# Side-chain chemistry of a nanobody on the mixed helical face of YdjA

The site asks a binder to satisfy two chemistries at once. Its nonpolar part is built from Phe4 and Ile6 on strands, and Ala16, Ile17, Ile23, Ala24, Pro96, Val97, Ala101 and Phe102 on helices. Set among these are the polar Gln20, the positive Arg13 and Arg105, and the negative Glu100 and Glu106. Greasy side chains must be buried without stranding polar groups, and charges must meet their opposites.

The target is the putative NAD(P)H nitroreductase YdjA from Gammaproteobacteria; the chain used may be one domain of it. The binder is a nanobody. Both chains are numbered sequentially as shown, not by an antibody scheme.

Target sequence: MAFFVIEGEGRERFSAILEQGAIAAGSDDKAIDKARNAPFRAPLIITVVAKCEENHKVPRWEQEMSAGCAVMAMQMAAVAQGFGGIWRSGALTESPVVREAFGCREQDKIVGFLYLGTPQLKASTSINVPDPTPFVTYF

Starting nanobody sequence: QVQLQESGGGLVQPGGSLRLSCAASGSTISSFNVGWYRQPPGKQREWVATITSKGRKLYADSVKGRFAISRDNAKNTVYLQMNDLKPEDTAVYYCNALTIRPLSWGQGTQVTVSS

The predicted pose of the binder on its target:
Amino acid sequence: MAFFVIEGEGRERFSAILEQGAIAAGSDDKAIDKARNAPFRAPLIITVVAKCEENHKVPRWEQEMSAGCAVMAMQMAAVAQGFGGIWRSGALTESPVVREAFGCREQDKIVGFLYLGTPQLKASTSINVPDPTPFVTYF
Amino acid sequence: QVQLQESGGGLVQPGGSLRLSCAASGSTISSFNVGWYRQPPGKQREWVATITSKGRKLYADSVKGRFAISRDNAKNTVYLQMNDLKPEDTAVYYCNALTIRPLSWGQGTQVTVSS
Repeated sequence: MAFFVIEGEGRERFSAILEQGAIAAGSDDKAIDKARNAPFRAPLIITVVAKCEENHKVPRWEQEMSAGCAVMAMQMAAVAQGFGGIWRSGALTESPVVREAFGCREQDKIVGFLYLGTPQLKASTSINVPDPTPFVTYF
Repeated sequence: QVQLQESGGGLVQPGGSLRLSCAASGSTISSFNVGWYRQPPGKQREWVATITSKGRKLYADSVKGRFAISRDNAKNTVYLQMNDLKPEDTAVYYCNALTIRPLSWGQGTQVTVSS
């Protein structure tokens, strides 16, 4: 796995990367503006890359899942420390422009951008637990 | 670490042309996205054009149809052909890689479009 910690002036570089990725995708002006501005909505962004090994005993999809587990663990740790986090993904994680800017090889995957900062959402004192019954089968 | 050196600037009349060069050393340019940027007098640096490692070309709206970016991997160089130059194209022109890693800007090359 690789972790890119983006803060301060690094957010300007990330802004340029996302903007040009959106332009390359043929996005409209609104989407390009959104991409350019995204890094400035948090003081800290962590990009998580699954650096997948080819011909490994562990399948590629399991290596990618391990990187996703790291994102979730970091988000939980941030909440435990009194911060907030939003895991973002979407089409820009697959952009050749964005992938090359992070040094991704063909087998590598950007699993997401974790935006971290002072929470703008109040902590919930209630949790809505969905009914698991429709999703469970016993054997 | 790749180092980039800009050249080819100069004084030109409106409607004229110049070709800028971005020569790389320390590493091959073939695996990088390379962008051209410019800083007009008294203004912030702005993006002009990018050529991807796969050869796709992206342009800012202000230069579409007038500027053409290209790369020559054998010469480890990226070019910016600037045609139909206007006074508002007057700026110091810089090239740099499009990467998340910290970058150093070079000295740039001055382009002046004046009657």

Every structure here, and every rise, fall or standstill in affinity, is a computed estimate, not a measurement.

In the starting model, Ile100 of CDR3 sat among Phe4, Ile6, Arg13, Phe14, Ile17 and Phe102, while its backbone bonded to Arg13 and to the backbone of Ala101. Leu98 covered Ala16, Ile17 and Gln20. In CDR1, Asn33 hydrogen-bonded to Glu100 and to the backbone of Val97. CDR2 supplied Thr50, Ser53, Arg56 and Leu58. Each candidate below is compared with the parent sequence, the running best at that point.

## p.Leu58Tyr

This candidate changed one CDR2 residue, and its predicted affinity decreased sharply; the parent sequence was retained. Leu58 had rested on the target's Gln20 and Ala24, whereas Tyr58 kept only Ala24. Tyrosine is bulkier and carries a polar hydroxyl, which may have suited this spot poorly, but one lost contact hardly accounts for so large a drop.

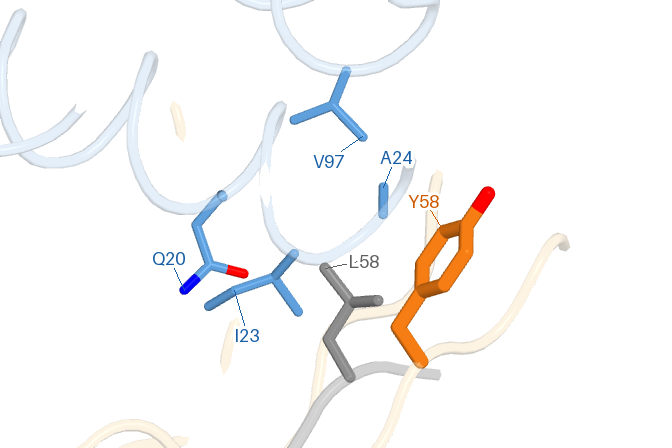
Close-up of p.Leu58Tyr, with the old side chain gray, the new one orange and target residues Gln20, Ile23, Ala24 and Val97 blue. Here and below, any dashes link polar atoms that lie close in one sampled model; the text goes by what most predictions agree on, which may be fewer bonds.

## p.Ser53Leu + p.Ile100Ser

Predicted affinity decreased sharply with this pair, so the parent sequence stood. Ser53 had hydrogen-bonded to Glu100, and Ile100 had filled the nonpolar cluster. The model found no reliable placement for the candidate, leaving no new contacts to read. A small polar serine in place of isoleucine among Phe4, Ile6 and Phe102 is a plausible cause, though the pair does not separate the two swaps.

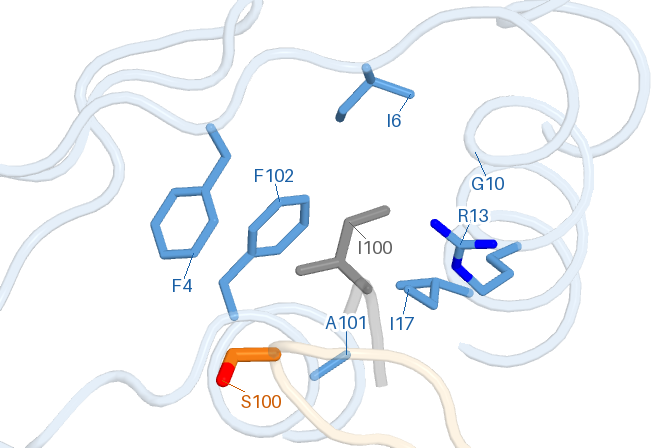
Close-up of p.Ile100Ser beside target residues Phe4, Ile6, Arg13, Ile17, Ala101 and Phe102.

## p.Ser53Gly + p.Arg56Lys + p.Ile100Phe + p.Arg101His

Here too predicted affinity decreased sharply, and the parent sequence was kept. The parent's Ser53 bonded to Glu100, the Arg56 side chain to the backbone of Ala24, and the Arg101 backbone to Arg13. None of the replacements could be placed with confidence. Phenylalanine is nonpolar like isoleucine but larger, so crowding around position 100 is possible; the other three swaps may share the blame.

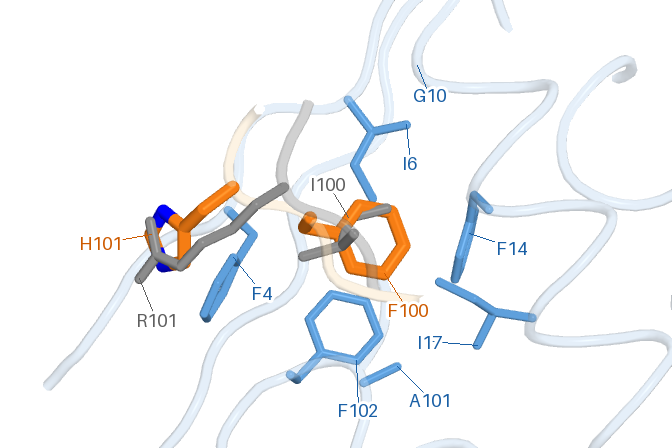
Close-up of p.Ile100Phe and p.Arg101His beside target residues Phe4, Ile6, Phe14, Ile17, Ala101 and Phe102.

## p.Thr50Val + p.Arg56Ser + p.Leu98Val + p.Arg101Asn

This candidate also showed a sharp decrease in predicted affinity and was not carried forward. Thr50 had bonded to Gln20, Arg56 had reached the backbone of Ala24, and Leu98 had covered Ala16, Ile17 and Gln20. With no dependable pose, their replacements' contacts are unknown. Valine cannot form threonine's side-chain hydrogen bond, and serine lacks arginine's charge and length; either loss might contribute, but the set cannot be untangled.

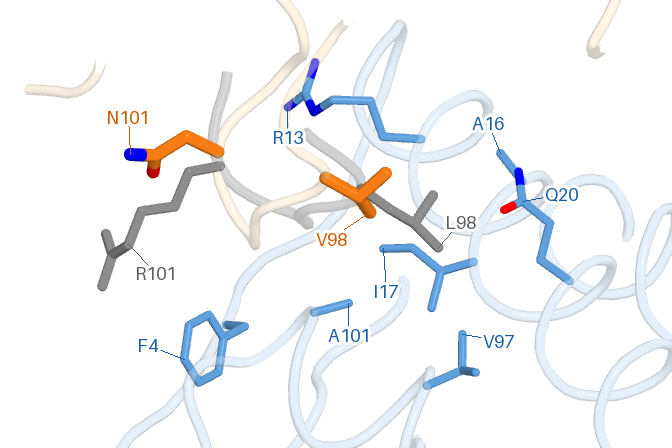
Close-up of p.Leu98Val and p.Arg101Asn beside target residues Phe4, Arg13, Ala16, Ile17, Gln20 and Ala101.

## p.Lys54Arg

For this CDR2 swap, predicted affinity was essentially unchanged, and the parent sequence stayed in place. Lys54 only grazed Glu100, and so did Arg54. Both side chains are positive and face a negative residue, so a near-neutral exchange is unsurprising where contact is so light.

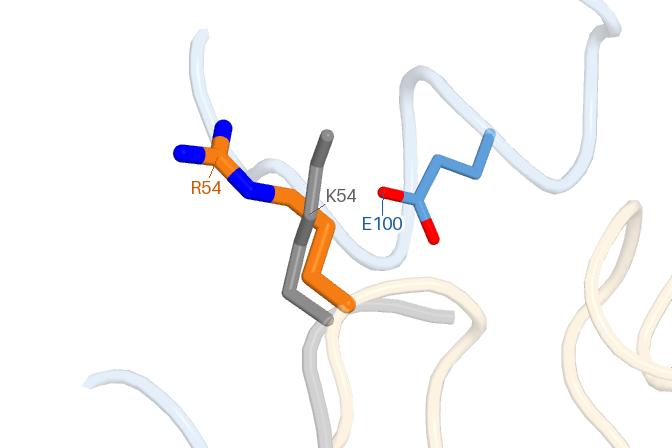
Close-up of p.Lys54Arg beside target residue Glu100.

## p.Thr50Gly + p.Leu58Ile + p.Arg101Glu + p.Leu103Gly

Predicted affinity decreased, though less drastically than in the sharpest falls, and the parent sequence was retained. The binder settled in a different pose. Gly50 and Gly103 had no steady contact with the target, Ile58 moved from Gln20 and Ala24 to Glu12, and Glu101 lay against Phe4 while its backbone bonded to that of Ala101. Glycine's missing side chain probably cost some contact, but the altered pose prevents blaming any single swap.

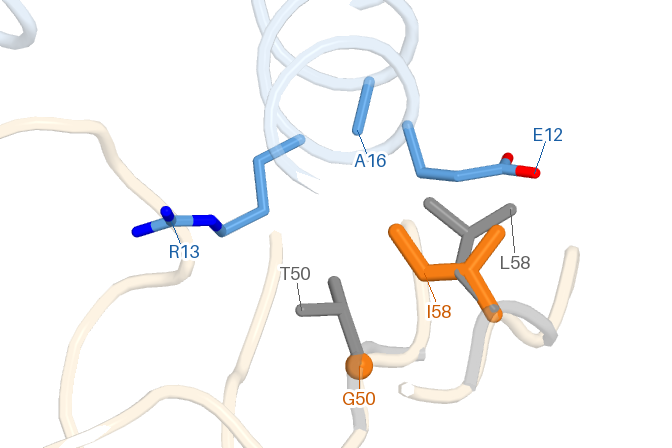
Close-up of p.Leu58Ile and p.Thr50Gly beside target residues Glu12, Arg13 and Ala16.

## p.Thr99Asn + p.Pro102Gln

With these two CDR3 swaps predicted affinity increased, and the candidate became the new parent sequence. Thr99 had used its side chain to bond to the backbone of Ala101; Asn99 instead lay against that residue. Pro102 had packed against Arg13, which Gln102 merely grazed. The direct exchanges look no better, but elsewhere Tyr37 gained a hydrogen bond to Gln20, and Thr52 and the Ser53 backbone each gained one to Glu100. The benefit may therefore be indirect, and neither swap can claim it alone.

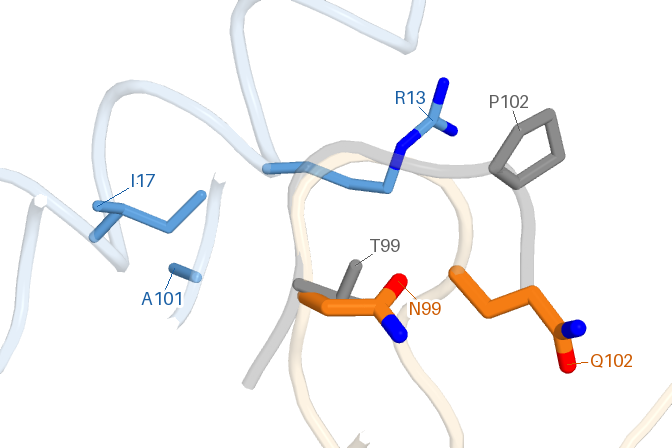
Close-up of p.Thr99Asn and p.Pro102Gln beside target residues Arg13, Ile17 and Ala101.

## p.Ile100Ser

Made alone on the new parent sequence, this swap brought a sharp decrease in predicted affinity and was dropped. Ile100 had been surrounded by Phe4, Ile6, Phe14, Ile17 and Phe102. Ser100 kept its backbone bond to Arg13 but lost all that packing and the backbone pairing with Ala101. Ser53's hydrogen bond to Glu100 and Asn99's contact with Ala101 disappeared too. The likely reason is simple: serine is too small and polar to fill a nonpolar cluster.

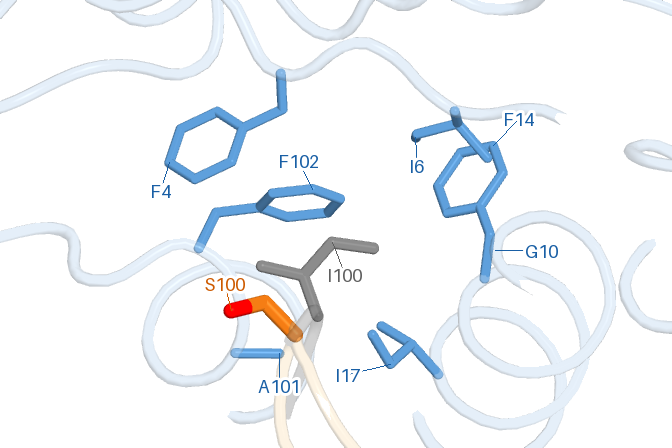
Close-up of p.Ile100Ser beside target residues Phe4, Ile6, Phe14, Ile17, Ala101 and Phe102.

## p.Lys54Arg, in the Asn99/Gln102 background

Predicted affinity increased when this swap was made on the current parent sequence, and Arg54 was carried forward. Lys54 now lay against Glu100, with its side chain bonded to the backbone of Cys104. Arg54 gave up that bond but covered both Glu100 and Arg105, while the backbone bond to Glu100 persisted. Trp47 gained contact with Ala24, although Leu58, Leu98 and Leu103 each lost a contact. Arginine's larger charged group probably exploits Glu100 better here, where the residue sits closer than in the original background.

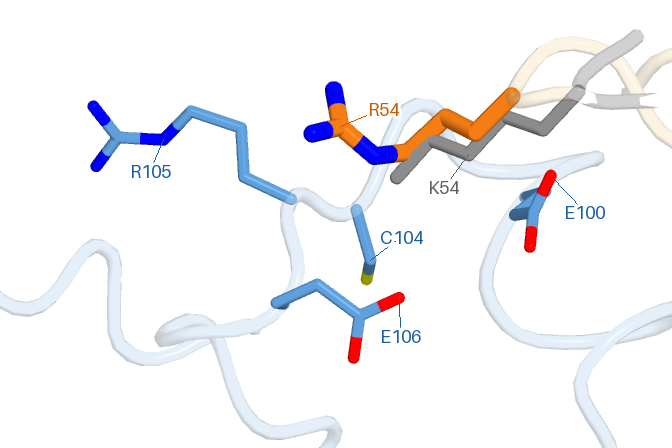
Close-up of p.Lys54Arg beside target residues Glu100, Cys104, Arg105 and Glu106.

## p.Arg101Tyr

This CDR3 swap left predicted affinity about where it was, and the parent sequence kept Arg101. The arginine's backbone had bonded to Arg13; Tyr101 only skimmed Phe4 and Arg13. Ile100 lost its contact with Phe14, while the Arg54 side chain gained a bond to the backbone of Cys104. These small losses and gains may have offset one another.

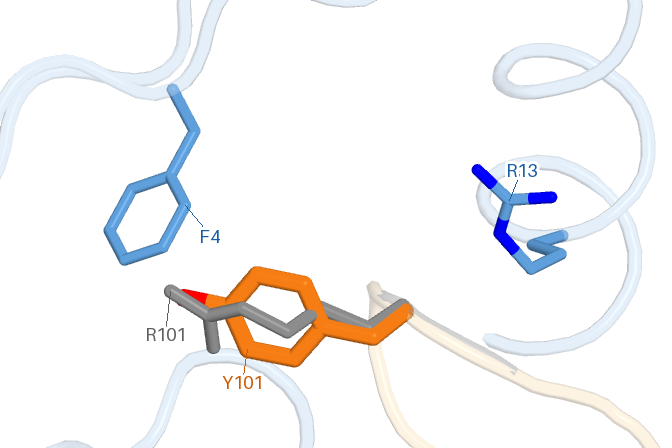
Close-up of p.Arg101Tyr beside target residues Phe4 and Arg13.

## p.Ser53Pro + p.Leu58Tyr + p.Arg101Tyr + p.Leu103Asn

Predicted affinity increased for this foursome, which became the new parent sequence. Pro53 exchanged serine's hydrogen bonds to Glu100 for packing against it. Tyr58 rested firmly on Ala24 and Val97, which Leu58 had scarcely met. Tyr101 and Asn103 made only slight contacts, and Asn96 gained a hydrogen bond to Gln20, while Trp47 lost Ala24 and Ile100 lost Phe14. Tyrosine's broad aromatic ring may explain the better cover at position 58, but the gain belongs to the group: p.Leu58Tyr alone had failed in the original background, and p.Arg101Tyr alone had been neutral.

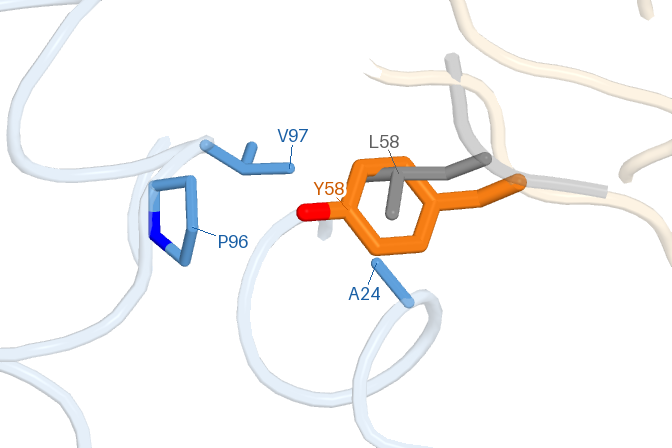
Close-up of p.Leu58Tyr beside target residues Ala24, Pro96 and Val97.

## p.Asn33Gln + p.Arg54His

This pair decreased predicted affinity, and the parent sequence was retained. Asn33 had bonded through its side chain to the backbone of Val97; the longer Gln33 lay against Gln20 instead. His54 kept the backbone bond and packing at Glu100 but lost Arg105 and the salt bridge to Glu106. Contacts from Asn96 and Leu98 to Gln20, and from Asn99 to Ala101, were also lost, while Ile100 gained Ala101. Histidine's shorter reach and weaker positive charge offer a likely partial explanation.

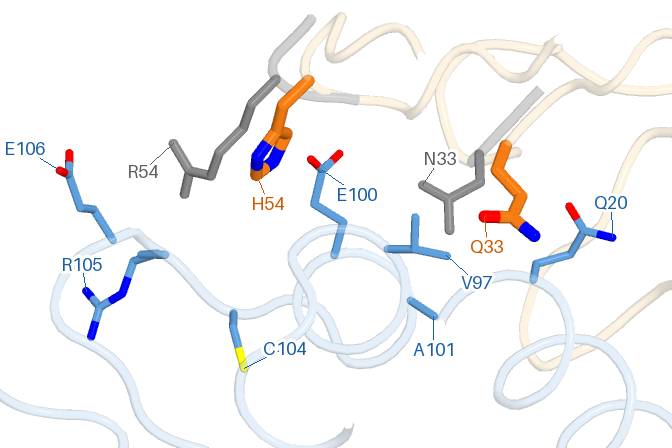
Close-up of p.Arg54His and p.Asn33Gln beside target residues Gln20, Val97, Glu100, Arg105 and Glu106.

## p.Thr52Ile + p.Ile100Val

Predicted affinity held steady with these two swaps, and the parent sequence was not replaced. Ile52 lost threonine's hydrogen bond to Glu100 but added Pro96 to its packing on Val97 and Glu100. Val100 let go of Ile6 and Ile17, yet kept Phe4, Phe102 and both backbone bonds. Valine is smaller than isoleucine but still nonpolar, which may be why the cluster tolerated it.

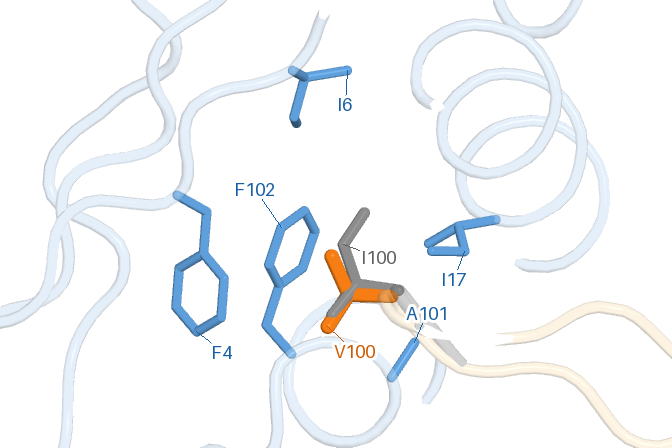
Close-up of p.Ile100Val beside target residues Phe4, Ile6, Ile17, Ala101 and Phe102.

## p.Asn33Asp + p.Leu98Phe + p.Tyr101Leu + p.Gln102Met

Predicted affinity decreased sharply, and the candidate was set aside. The pose shifted: Asp33 left Val97 and grazed Arg11, Phe98 exchanged Ala16, Ile17 and Gln20 for a light touch on Phe40, and Leu101 brushed Thr118. Met102 had no steady partner. Phenylalanine's greater bulk may have disturbed the Leu98 site, but four simultaneous swaps leave this unproven.

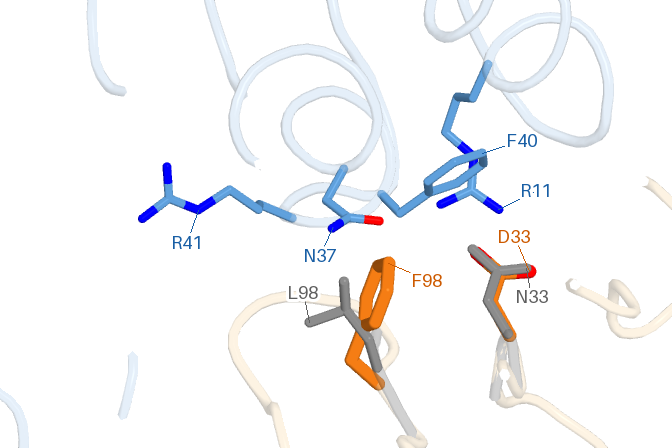
Close-up of p.Leu98Phe and p.Asn33Asp beside target residues Arg11, Asn37, Phe40 and Arg41.

## p.Pro53Gln + p.Tyr58Val + p.Leu98Ser + p.Ile100Thr

This candidate suffered a sharp decrease in predicted affinity, leaving the parent sequence unchanged. The binder adopted another pose, in which Ser98 and Thr100 made only faint contacts around Glu94 and Pro96. Val58 moved to Gly26, and Gln53 had no lasting contact. Two nonpolar CDR3 anchors had become small polar residues, the most plausible source of the loss.

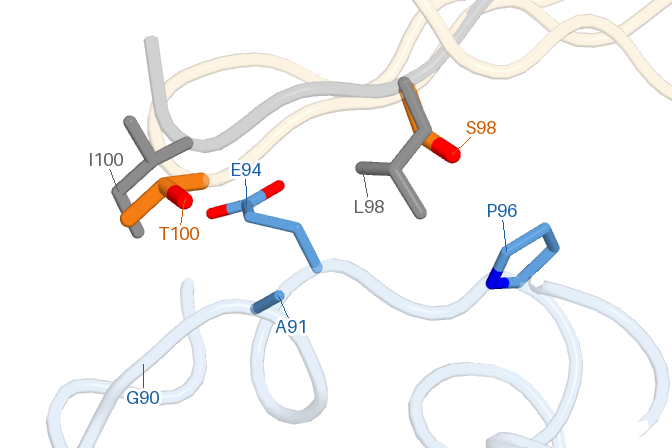
Close-up of p.Ile100Thr and p.Leu98Ser beside target residues Gly90, Ala91, Glu94 and Pro96.

## p.Asn33Arg + p.Pro53Tyr + p.Leu98Met + p.Tyr101Trp

Again predicted affinity decreased sharply, and the parent sequence remained. It had Asn33 bonded to the backbone of Val97, Pro53 against Glu100 and Leu98 over Ala16, Ile17 and Gln20. The candidate gave no trustworthy pose. Three of the four swaps add considerable bulk, so crowding is possible, but the contacts cannot identify a culprit.

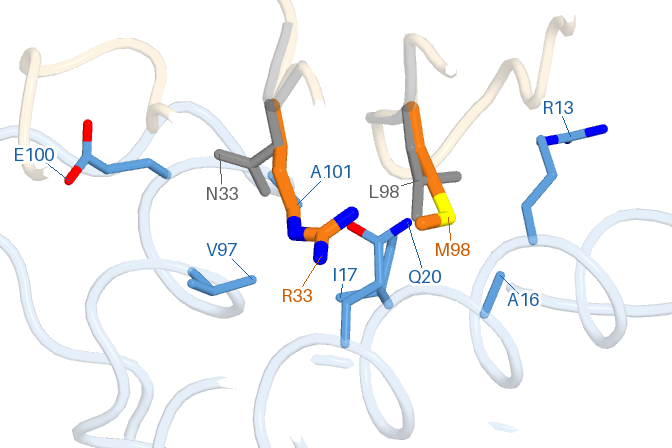
Close-up of p.Leu98Met and p.Asn33Arg beside target residues Ala16, Ile17, Gln20, Val97 and Glu100.

## p.Thr52Arg + p.Arg54Lys + p.Tyr58Arg + p.Tyr101Ile

Predicted affinity decreased sharply for this set, and it was not adopted. Thr52 had touched Val97 and bonded to Glu100, Arg54 had bridged to Glu106, and Tyr58 had covered Ala24 and Val97. No replacement was confidently placed. Putting a charged arginine at position 58, beside nonpolar Ala24 and Val97, may have been costly, but its effect was not isolated.

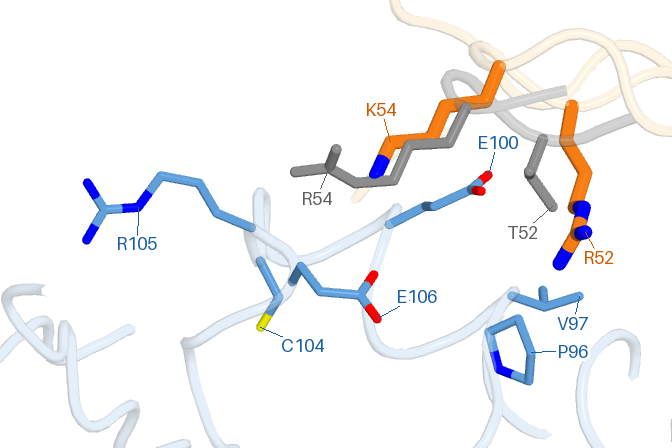
Close-up of p.Arg54Lys and p.Thr52Arg beside target residues Pro96, Val97, Glu100, Arg105 and Glu106.

## The final sequence

The strongest prediction belonged to the parent sequence carrying p.Ser53Pro + p.Lys54Arg + p.Leu58Tyr + p.Thr99Asn + p.Arg101Tyr + p.Pro102Gln + p.Leu103Asn. Its predicted affinity increased greatly over the starting nanobody, and its interface was modelled with confidence.

Final nanobody sequence: QVQLQESGGGLVQPGGSLRLSCAASGSTISSFNVGWYRQPPGKQREWVATITPRGRKYYADSVKGRFAISRDNAKNTVYLQMNDLKPEDTAVYYCNALNIYQNSWGQGTQVTVSS

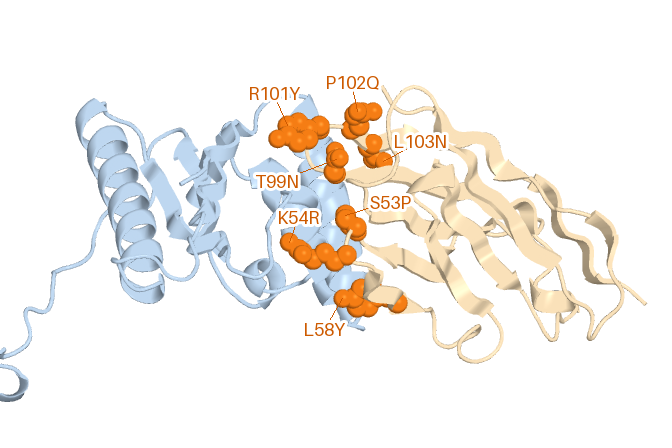
The whole final complex, with the target pale blue, the binder pale orange and the side chains that differ from the start shown as orange spheres.

## What this target wants from a binder

The predictions favor a nonpolar, branched side chain at binder position 100, set among the target's Phe4, Ile6, Ile17 and Phe102. This is the best-supported lesson: serine failed alone, while valine was tolerated alongside p.Thr52Ile. Phenylalanine and threonine appeared only in losing groups. Leucine is favored at 98, over Ala16, Ile17 and Gln20; valine, phenylalanine, serine and methionine all accompanied losses, but none was tested alone.

Facing Glu100 and Glu106, positive charge is favored. Arg54 helped in one background and was neutral in another, and Arg56 forms salt bridges to both acids in the final model. Substitutes for either arginine lost only in company. Asn33, bonded to the backbone of Val97, is best left alone, since glutamine, aspartate and arginine all featured in losing groups.

Position 58 depends on context: tyrosine covers Ala24 and Val97 in the final design, yet failed alone at the start. Pro53, Asn99 and Gln102 arrived in successful groups, so their separate worth is unknown. Position 101 seems more forgiving, accepting arginine or tyrosine equally when tested alone.

What to avoid, on these predictions, is polarity in the Ile100 cluster and, more tentatively, changes to Leu98 or the loss of arginine near the acidic residues.